The target is a ubiquitin-like domain-containing protein from Sphaeropleales.

Target sequence: MIQLRLRHPNGDIGPFEVVESLTISQVKEVTFSQWPTEGPLSKENPTSASELRILCAGKFLENGKQLKDYRKEMGDPDAGAVVTMHVLVRPAAAGKAAAKDADDAAKQKSGCGCVIC

Starting nanobody, numbered sequentially along its chain: QVQLQESGGGLVQPGGSLRLSCAASGRAFGILEASWFRQAPGKEREFVAVAYRGPRLTFYADSVQGRFTVSRDDAKNTVYLQMNSLKPEDTAVYYCAIRVREGESWSSAYWGQGTQVTVSS

Structure prediction before any mutation:
Amino acid sequence: MIQLRLRHPNGDIGPFEVVESLTISQVKEVTFSQWPTEGPLSKENPTSASELRILCAGKFLENGKQLKDYRKEMGDPDAGAVVTMHVLVRPAAAGKAAAKDADDAAKQKSGCGCVIC
Amino acid sequence: QVQLQESGGGLVQPGGSLRLSCAASGRAFGILEASWFRQAPGKEREFVAVAYRGPRLTFYADSVQGRFTVSRDDAKNTVYLQMNSLKPEDTAVYYCAIRVREGESWSSAYWGQGTQVTVSS
């Protein structure tokens, strides 16, 4: 067992007690089930676990893989260690449009007077 | 502050069953995860089972797969471990641990005192 802390710009979630045989999709399910209902992080408001993306050591983790497949990225943690990763919220299919708006300030197709570049 | 009271341990024959309970008192609203650990004499504490908040988010150590079931009664702030088909190697002190939301994005872990389970003929 290790402890997993997921860091987001608006706050941390966890740490969780996790077995390393959990898949990344299962880690997302646990994180989603514990998503805060109040405070800055609640404003991200994911609608499903599939909207979550997890990063470790600069690498996005793949849903079908297990935590133990990423031991190198985690620094080969000892049992009971706290491992910190990052979490981002991105909408699934409808989120292409929303994520496009949020991340694409540099696209410069805006016709309005507010420029975010 | 949260206090945990474990109960249900005891002496049981191989193949028997026990149900452990872990009752949380004090400010125990918002249990995020509930876990069971065990420690046999001369061995390190090992993970047994965890129940996260949410439906069917339970996970088990390989050594107890199919024999143990963890469950939650959030209305009573109580966590259970149903132990079936007990073996002598299940003999240990069993500890309950819960993680409770304390602030908007942080939580604290609380541990019980442990309850002895002895499986012998």

All structures and outcomes here come from computational prediction, not from laboratory measurement.

## Variant 1: Arg99 to valine

With valine in place of Arg99 in CDR3, the binder's predicted hold on the target loosens. The arginine hydrogen-bonds to the target's Gln34 and Pro15 backbone and rests against Phe16. Valine is short and cannot make side-chain hydrogen bonds, a likely cause, although the variant cannot be placed reliably on the target. The starting design remains the current lead.

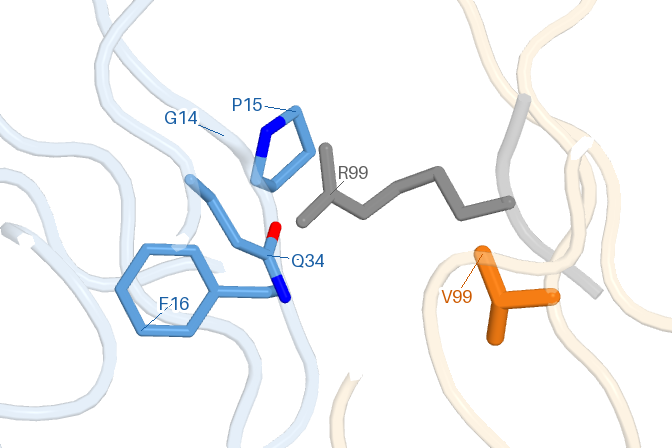
Valine (orange) in place of binder Arg99 (gray), with target Gly14, Pro15, Phe16 and Gln34 in blue. Here and below, any dashes link polar atoms that lie close in one sampled model; the text follows the consensus of the predictions, so the two can differ.

## Variant 2: Gly54 to glutamine

The variant with glutamine in place of Gly54 sinks below the current lead in predicted affinity. This CDR2 glycine only grazes the target's Ser33. The loop may need glycine's small size or flexibility, but the variant's placement is too uncertain to tell.

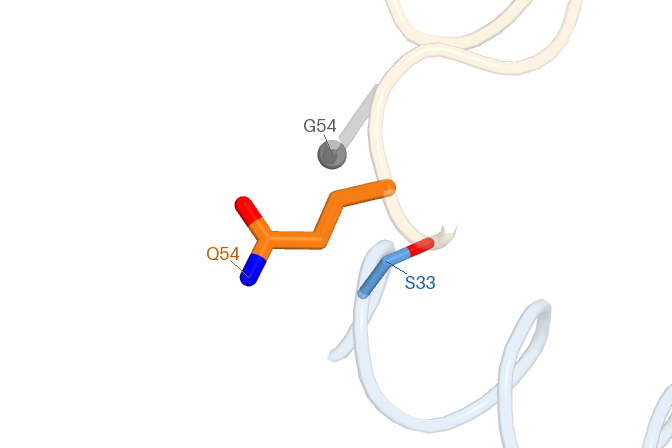
Glutamine in place of binder Gly54, with target Ser33.

## Variant 3: Tyr52 to arginine

Arginine in place of Tyr52 leaves the modelled hold looser. The CDR2 tyrosine hydrogen-bonds to the backbone of target Glu17 and lies against Val30. The variant has no dependable binding geometry, perhaps because a flexible, charged chain is a poor stand-in for a ring beside a nonpolar residue.

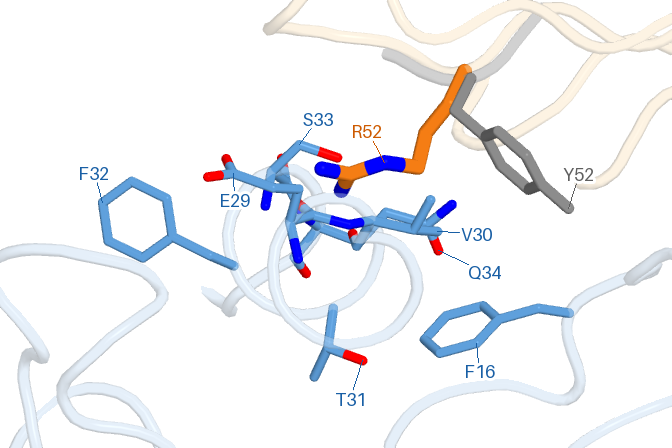
Arginine in place of binder Tyr52, overlaid on the earlier pose, with target residues including Phe16, Val30 and Gln34.

## Variant 4: Ser105 to phenylalanine

With phenylalanine in place of Ser105 in CDR3, the computed hold loosens. The serine just brushes the target's Asp12, and the variant's contacts are uncertain. A bulky hydrophobic ring is plausibly ill suited to this polar spot.

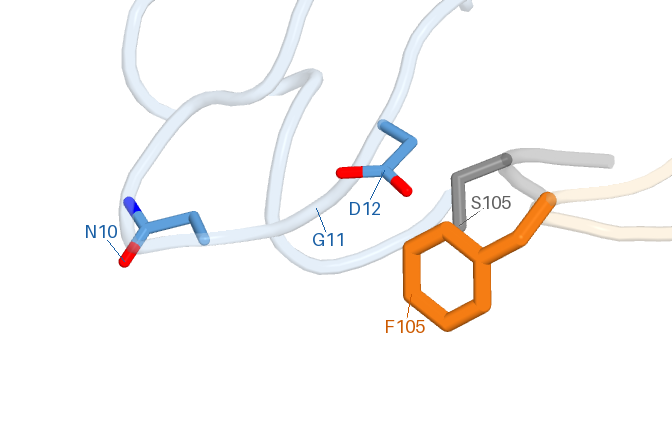
Phenylalanine in place of binder Ser105, with target Asn10, Gly11 and Asp12.

## Variant 5: Tyr52 to leucine

The variant with leucine in place of Tyr52 falls below the current lead in expected affinity. No trustworthy arrangement of the complex emerges. Leucine could in principle meet target Val30, but it has no hydroxyl for the Glu17 backbone. Together with the arginine result, this suggests that the site favors tyrosine's combination of ring and polar tip.

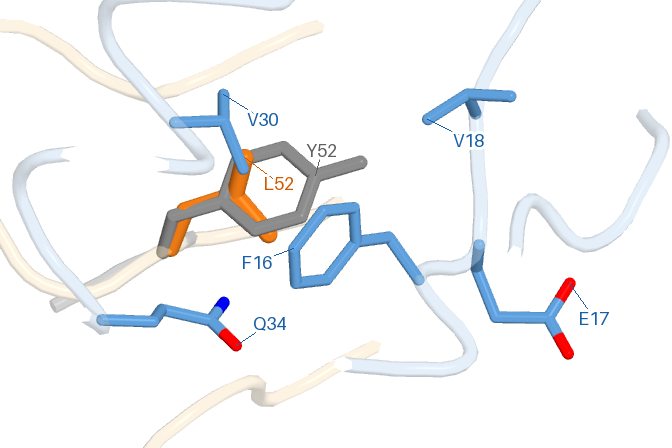
Leucine in place of binder Tyr52, overlaid on the earlier pose, with target residues including Glu17 and Val30.

## Variant 6: Leu32 to valine

Valine in place of Leu32 leaves the predicted hold looser. This CDR1 leucine presses against target Gln34 and hydrogen-bonds to it through its own backbone. The shorter, beta-branched valine may lose reach or shift that backbone, though its position on the target is unresolved.

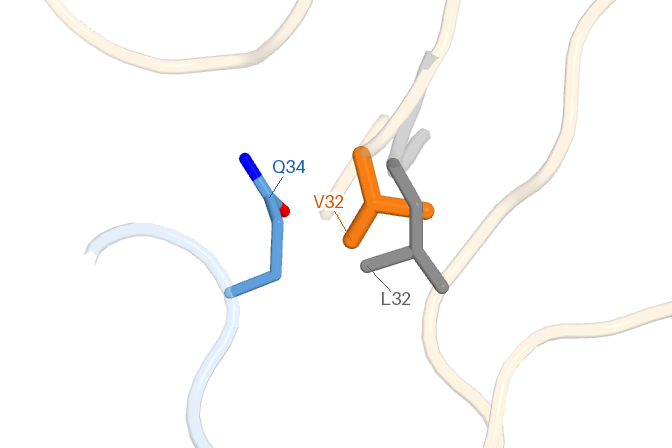
Valine in place of binder Leu32, with target Gln34.

## Variant 7: Leu57 to arginine

With arginine in place of Leu57 in CDR2, the modelled hold weakens. The leucine lies against target Glu29, so a positive charge might seem attractive, yet the variant settles into no reliable orientation. A nearby opposite charge does not guarantee a useful salt bridge.

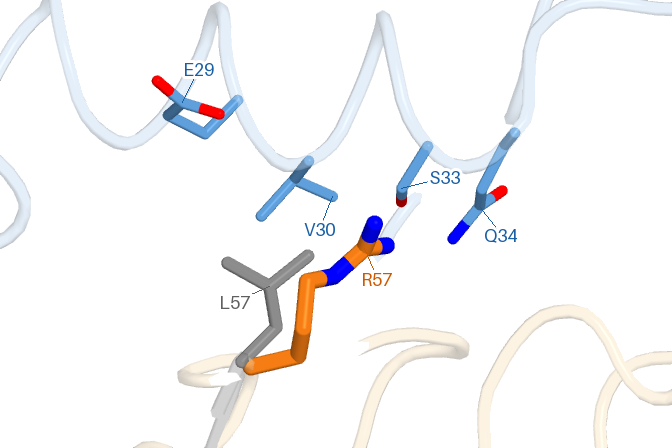
Arginine in place of binder Leu57, overlaid on the earlier pose, with target Glu29, Val30, Ser33 and Gln34.

## Variant 8: Arg101 to leucine

The variant with leucine in place of Arg101 drops below the current lead in computed affinity. The CDR3 arginine donates a hydrogen bond to the backbone of target Gln34. Leucine's side chain cannot, which may explain the result, although the variant's geometry is uncertain.

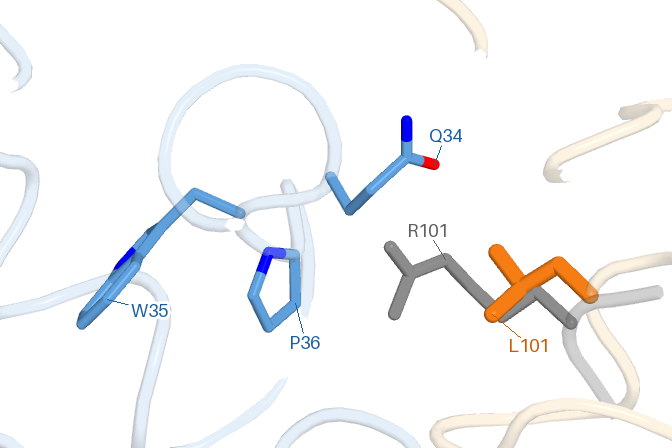
Leucine in place of binder Arg101, with target Gln34, Trp35 and Pro36.

## Variant 9: Arg99 to glutamate

Glutamate in place of Arg99 leaves the expected hold looser. The complex is again poorly defined. Like valine, glutamate is shorter than arginine and cannot donate a hydrogen bond to the target's Pro15 backbone, so polarity alone appears insufficient. The starting design is still the current lead.

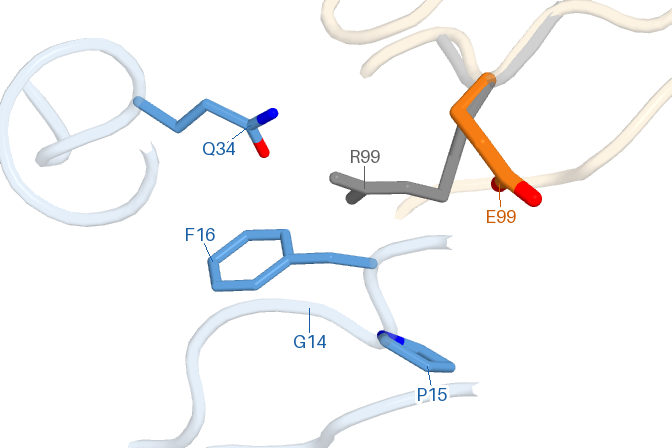
Glutamate in place of binder Arg99, overlaid on the earlier pose, with target Gly14, Pro15, Phe16 and Gln34.

## Variant 10: Ala109 to leucine

With leucine in place of Ala109 in CDR3, the predicted hold tightens. Alanine makes no consistent contact, whereas leucine reaches target Glu17, whose side chain offers a nonpolar stem beneath its charge. The binder's Trp106 also settles against target Ile13, Gly14 and Gln34, while binder Arg101 loses its bond to the Gln34 backbone. The added packing apparently outweighs that loss, and this variant becomes the current lead.

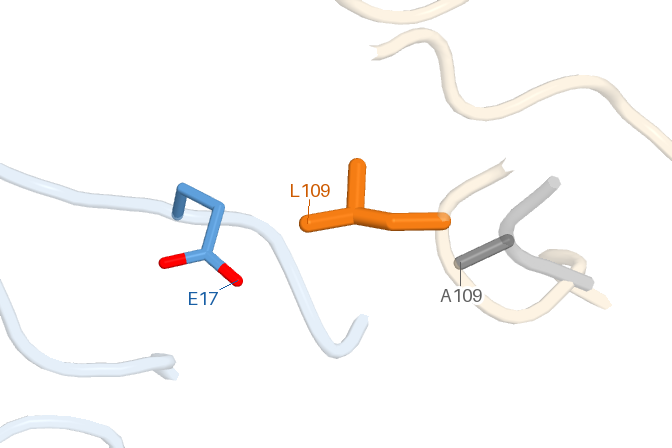
Leucine in place of binder Ala109, with target Glu17.

## Variant 11: Arg53 to leucine

The variant with leucine in place of Arg53 in CDR2 rises above the current lead in predicted affinity. Arginine's bond to the backbone of target Ser33 disappears, but the bond from the binder's own backbone to Ser33 survives. Elsewhere, binder Arg101 regains its bond to target Gln34, binder Trp106 meets target Pro36, and a close approach of like charges between binder Glu33 and target Glu17 is relieved. The benefit may therefore be indirect. Leu53 is carried forward with Leu109.

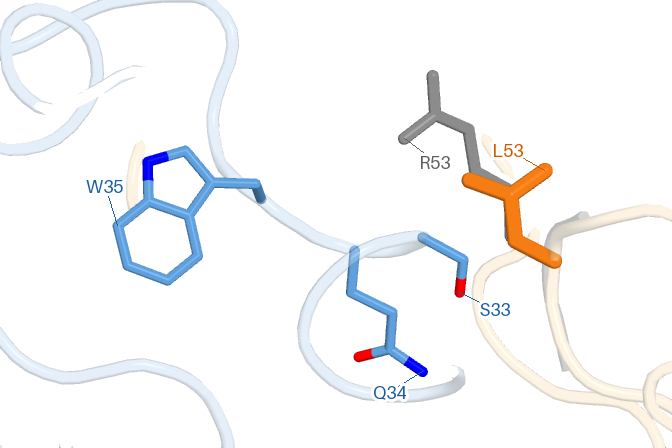
Leucine in place of binder Arg53, with target Ser33, Gln34 and Trp35.

## Variant 12: Glu33 to aspartate

Aspartate in place of Glu33 in CDR1 leaves the modelled hold far looser. It keeps the hydrogen bond to the target's Glu17 backbone but loses glutamate's packing against Phe16 and Glu17. The binder's Leu32 and Trp106 also lose hydrogen bonds to target Gln34, and its Leu109 parts from Glu17. Since the charge is unchanged, the missing methylene group is the likely cause. Glu33 stays.

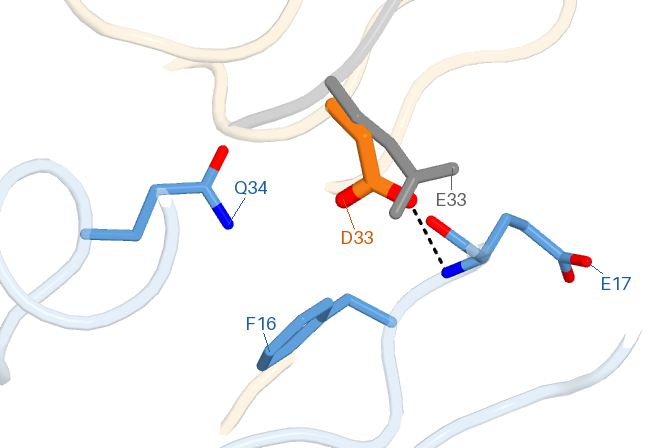
Aspartate in place of binder Glu33, with target Phe16, Glu17 and Gln34.

## Variant 13: Glu104 to leucine

With leucine in place of Glu104 in CDR3, the computed hold tightens. Glutamate rests against target Gly39; leucine covers both Gly39 and Glu38, although binder Trp106 gives up its contact with target Pro36. Removing a negative charge beside Glu38 plausibly allows the broader packing. Leu104 joins the current lead.

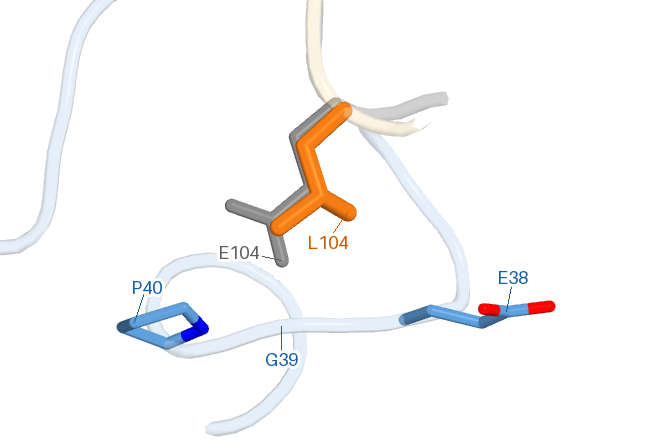
Leucine in place of binder Glu104, with target Glu38, Gly39 and Pro40.

## Variant 14: Leu109 to valine

The variant with valine in place of Leu109 sinks far below the current lead in expected affinity. Valine loses the contact with target Glu17, apparently for lack of reach. That glutamate also loses its packing with binder Glu33 and the salt bridge it makes with binder Arg99 in the current lead. Arg99 turns instead to target Phe16 and Gln34, and binder Trp106 leaves target Ile13. Leu109 is retained.

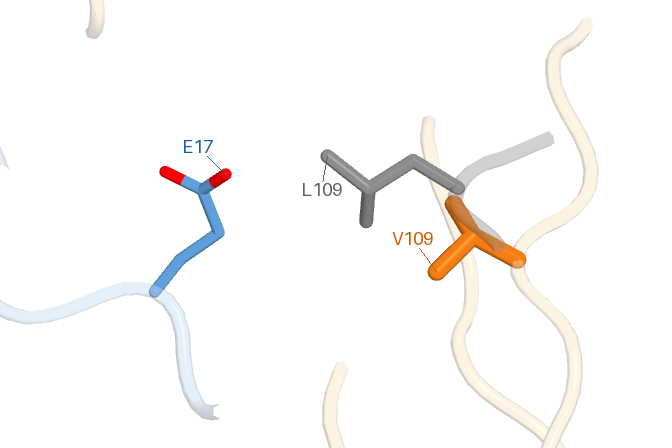
Valine in place of binder Leu109, with target Glu17.

## Variant 15: Leu53 to glycine

Glycine in place of Leu53 leaves the predicted hold far looser. The backbone hydrogen bond to target Ser33, present with both arginine and leucine, gives way to a glancing contact. Glycine probably makes the loop too flexible to keep that bond aligned, so even a backbone contact can depend on the side chain. Leu53 stays.

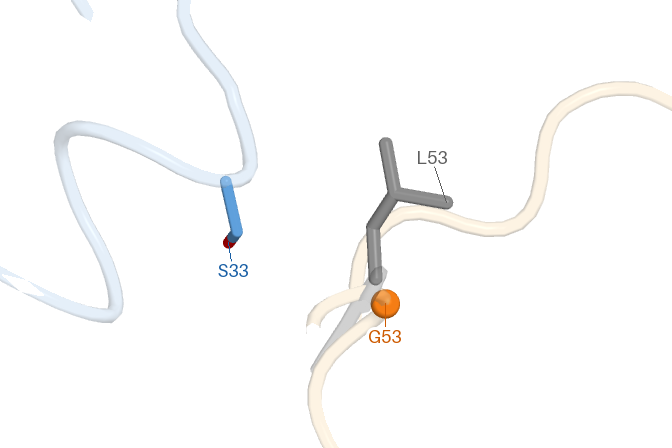
Glycine in place of binder Leu53, with target Ser33.

## Variant 16: Leu109 to histidine

With histidine in place of Leu109, the modelled hold loosens greatly. Where leucine sits against target Glu17, histidine only skims Gln3, Pro15 and Glu17. Binder Arg99 trades its salt bridge for a hydrogen bond to target Gln34, and binder Trp106 loses target Ile13 and Gly14. A flat, polar ring seems unable to reproduce leucine's fit, and the substitution is dropped.

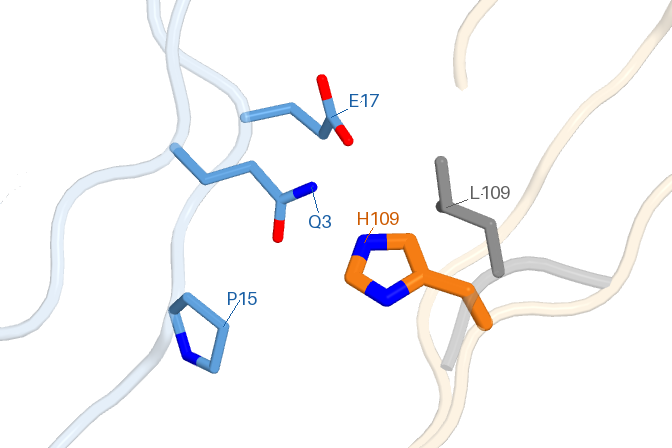
Histidine in place of binder Leu109, with target Gln3, Pro15 and Glu17.

## What the target favors

The best design carries leucine in place of Arg53, Glu104 and Ala109. It is predicted to bind far better than the starting nanobody, with moderate confidence in the modelled interface.

Final sequence: QVQLQESGGGLVQPGGSLRLSCAASGRAFGILEASWFRQAPGKEREFVAVAYLGPRLTFYADSVQGRFTVSRDDAKNTVYLQMNSLKPEDTAVYYCAIRVREGLSWSSLYWGQGTQVTVSS

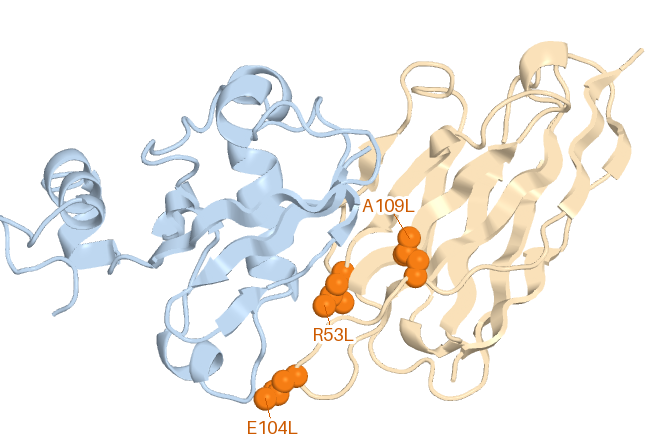
The final complex, with the target pale blue, the binder pale orange and the substituted side chains as orange spheres.

The predictions favor a binder that engages both the target's strand around Glu17 and its helix around Ser33 and Gln34. At the strand, they favor the binder's full-length Glu33, the ring and hydroxyl of Tyr52, a long, positive Arg99 and an aliphatic Leu109. At the helix, they favor Leu32, the hydrogen-bond donor Arg101, and Leu53 with its backbone bond. Leu104 adds nonpolar packing against the target's loop at Glu38 and Gly39.

The binder's Leu57 is best kept against target Glu29. Its Trp106 spans target Ile13, Gly14 and Gln34, while its Phe37, Phe47 and Phe59 together cover target Met1, Val19, Leu22 and Gln26, though no variant tests these aromatic residues.

The predictions disfavor shortening binder residues 32, 33 or 109, replacing Tyr52, Arg99 or Arg101, and adding bulk at 54 or 105. They also count against glycine at 53, arginine at 57 and histidine at 109.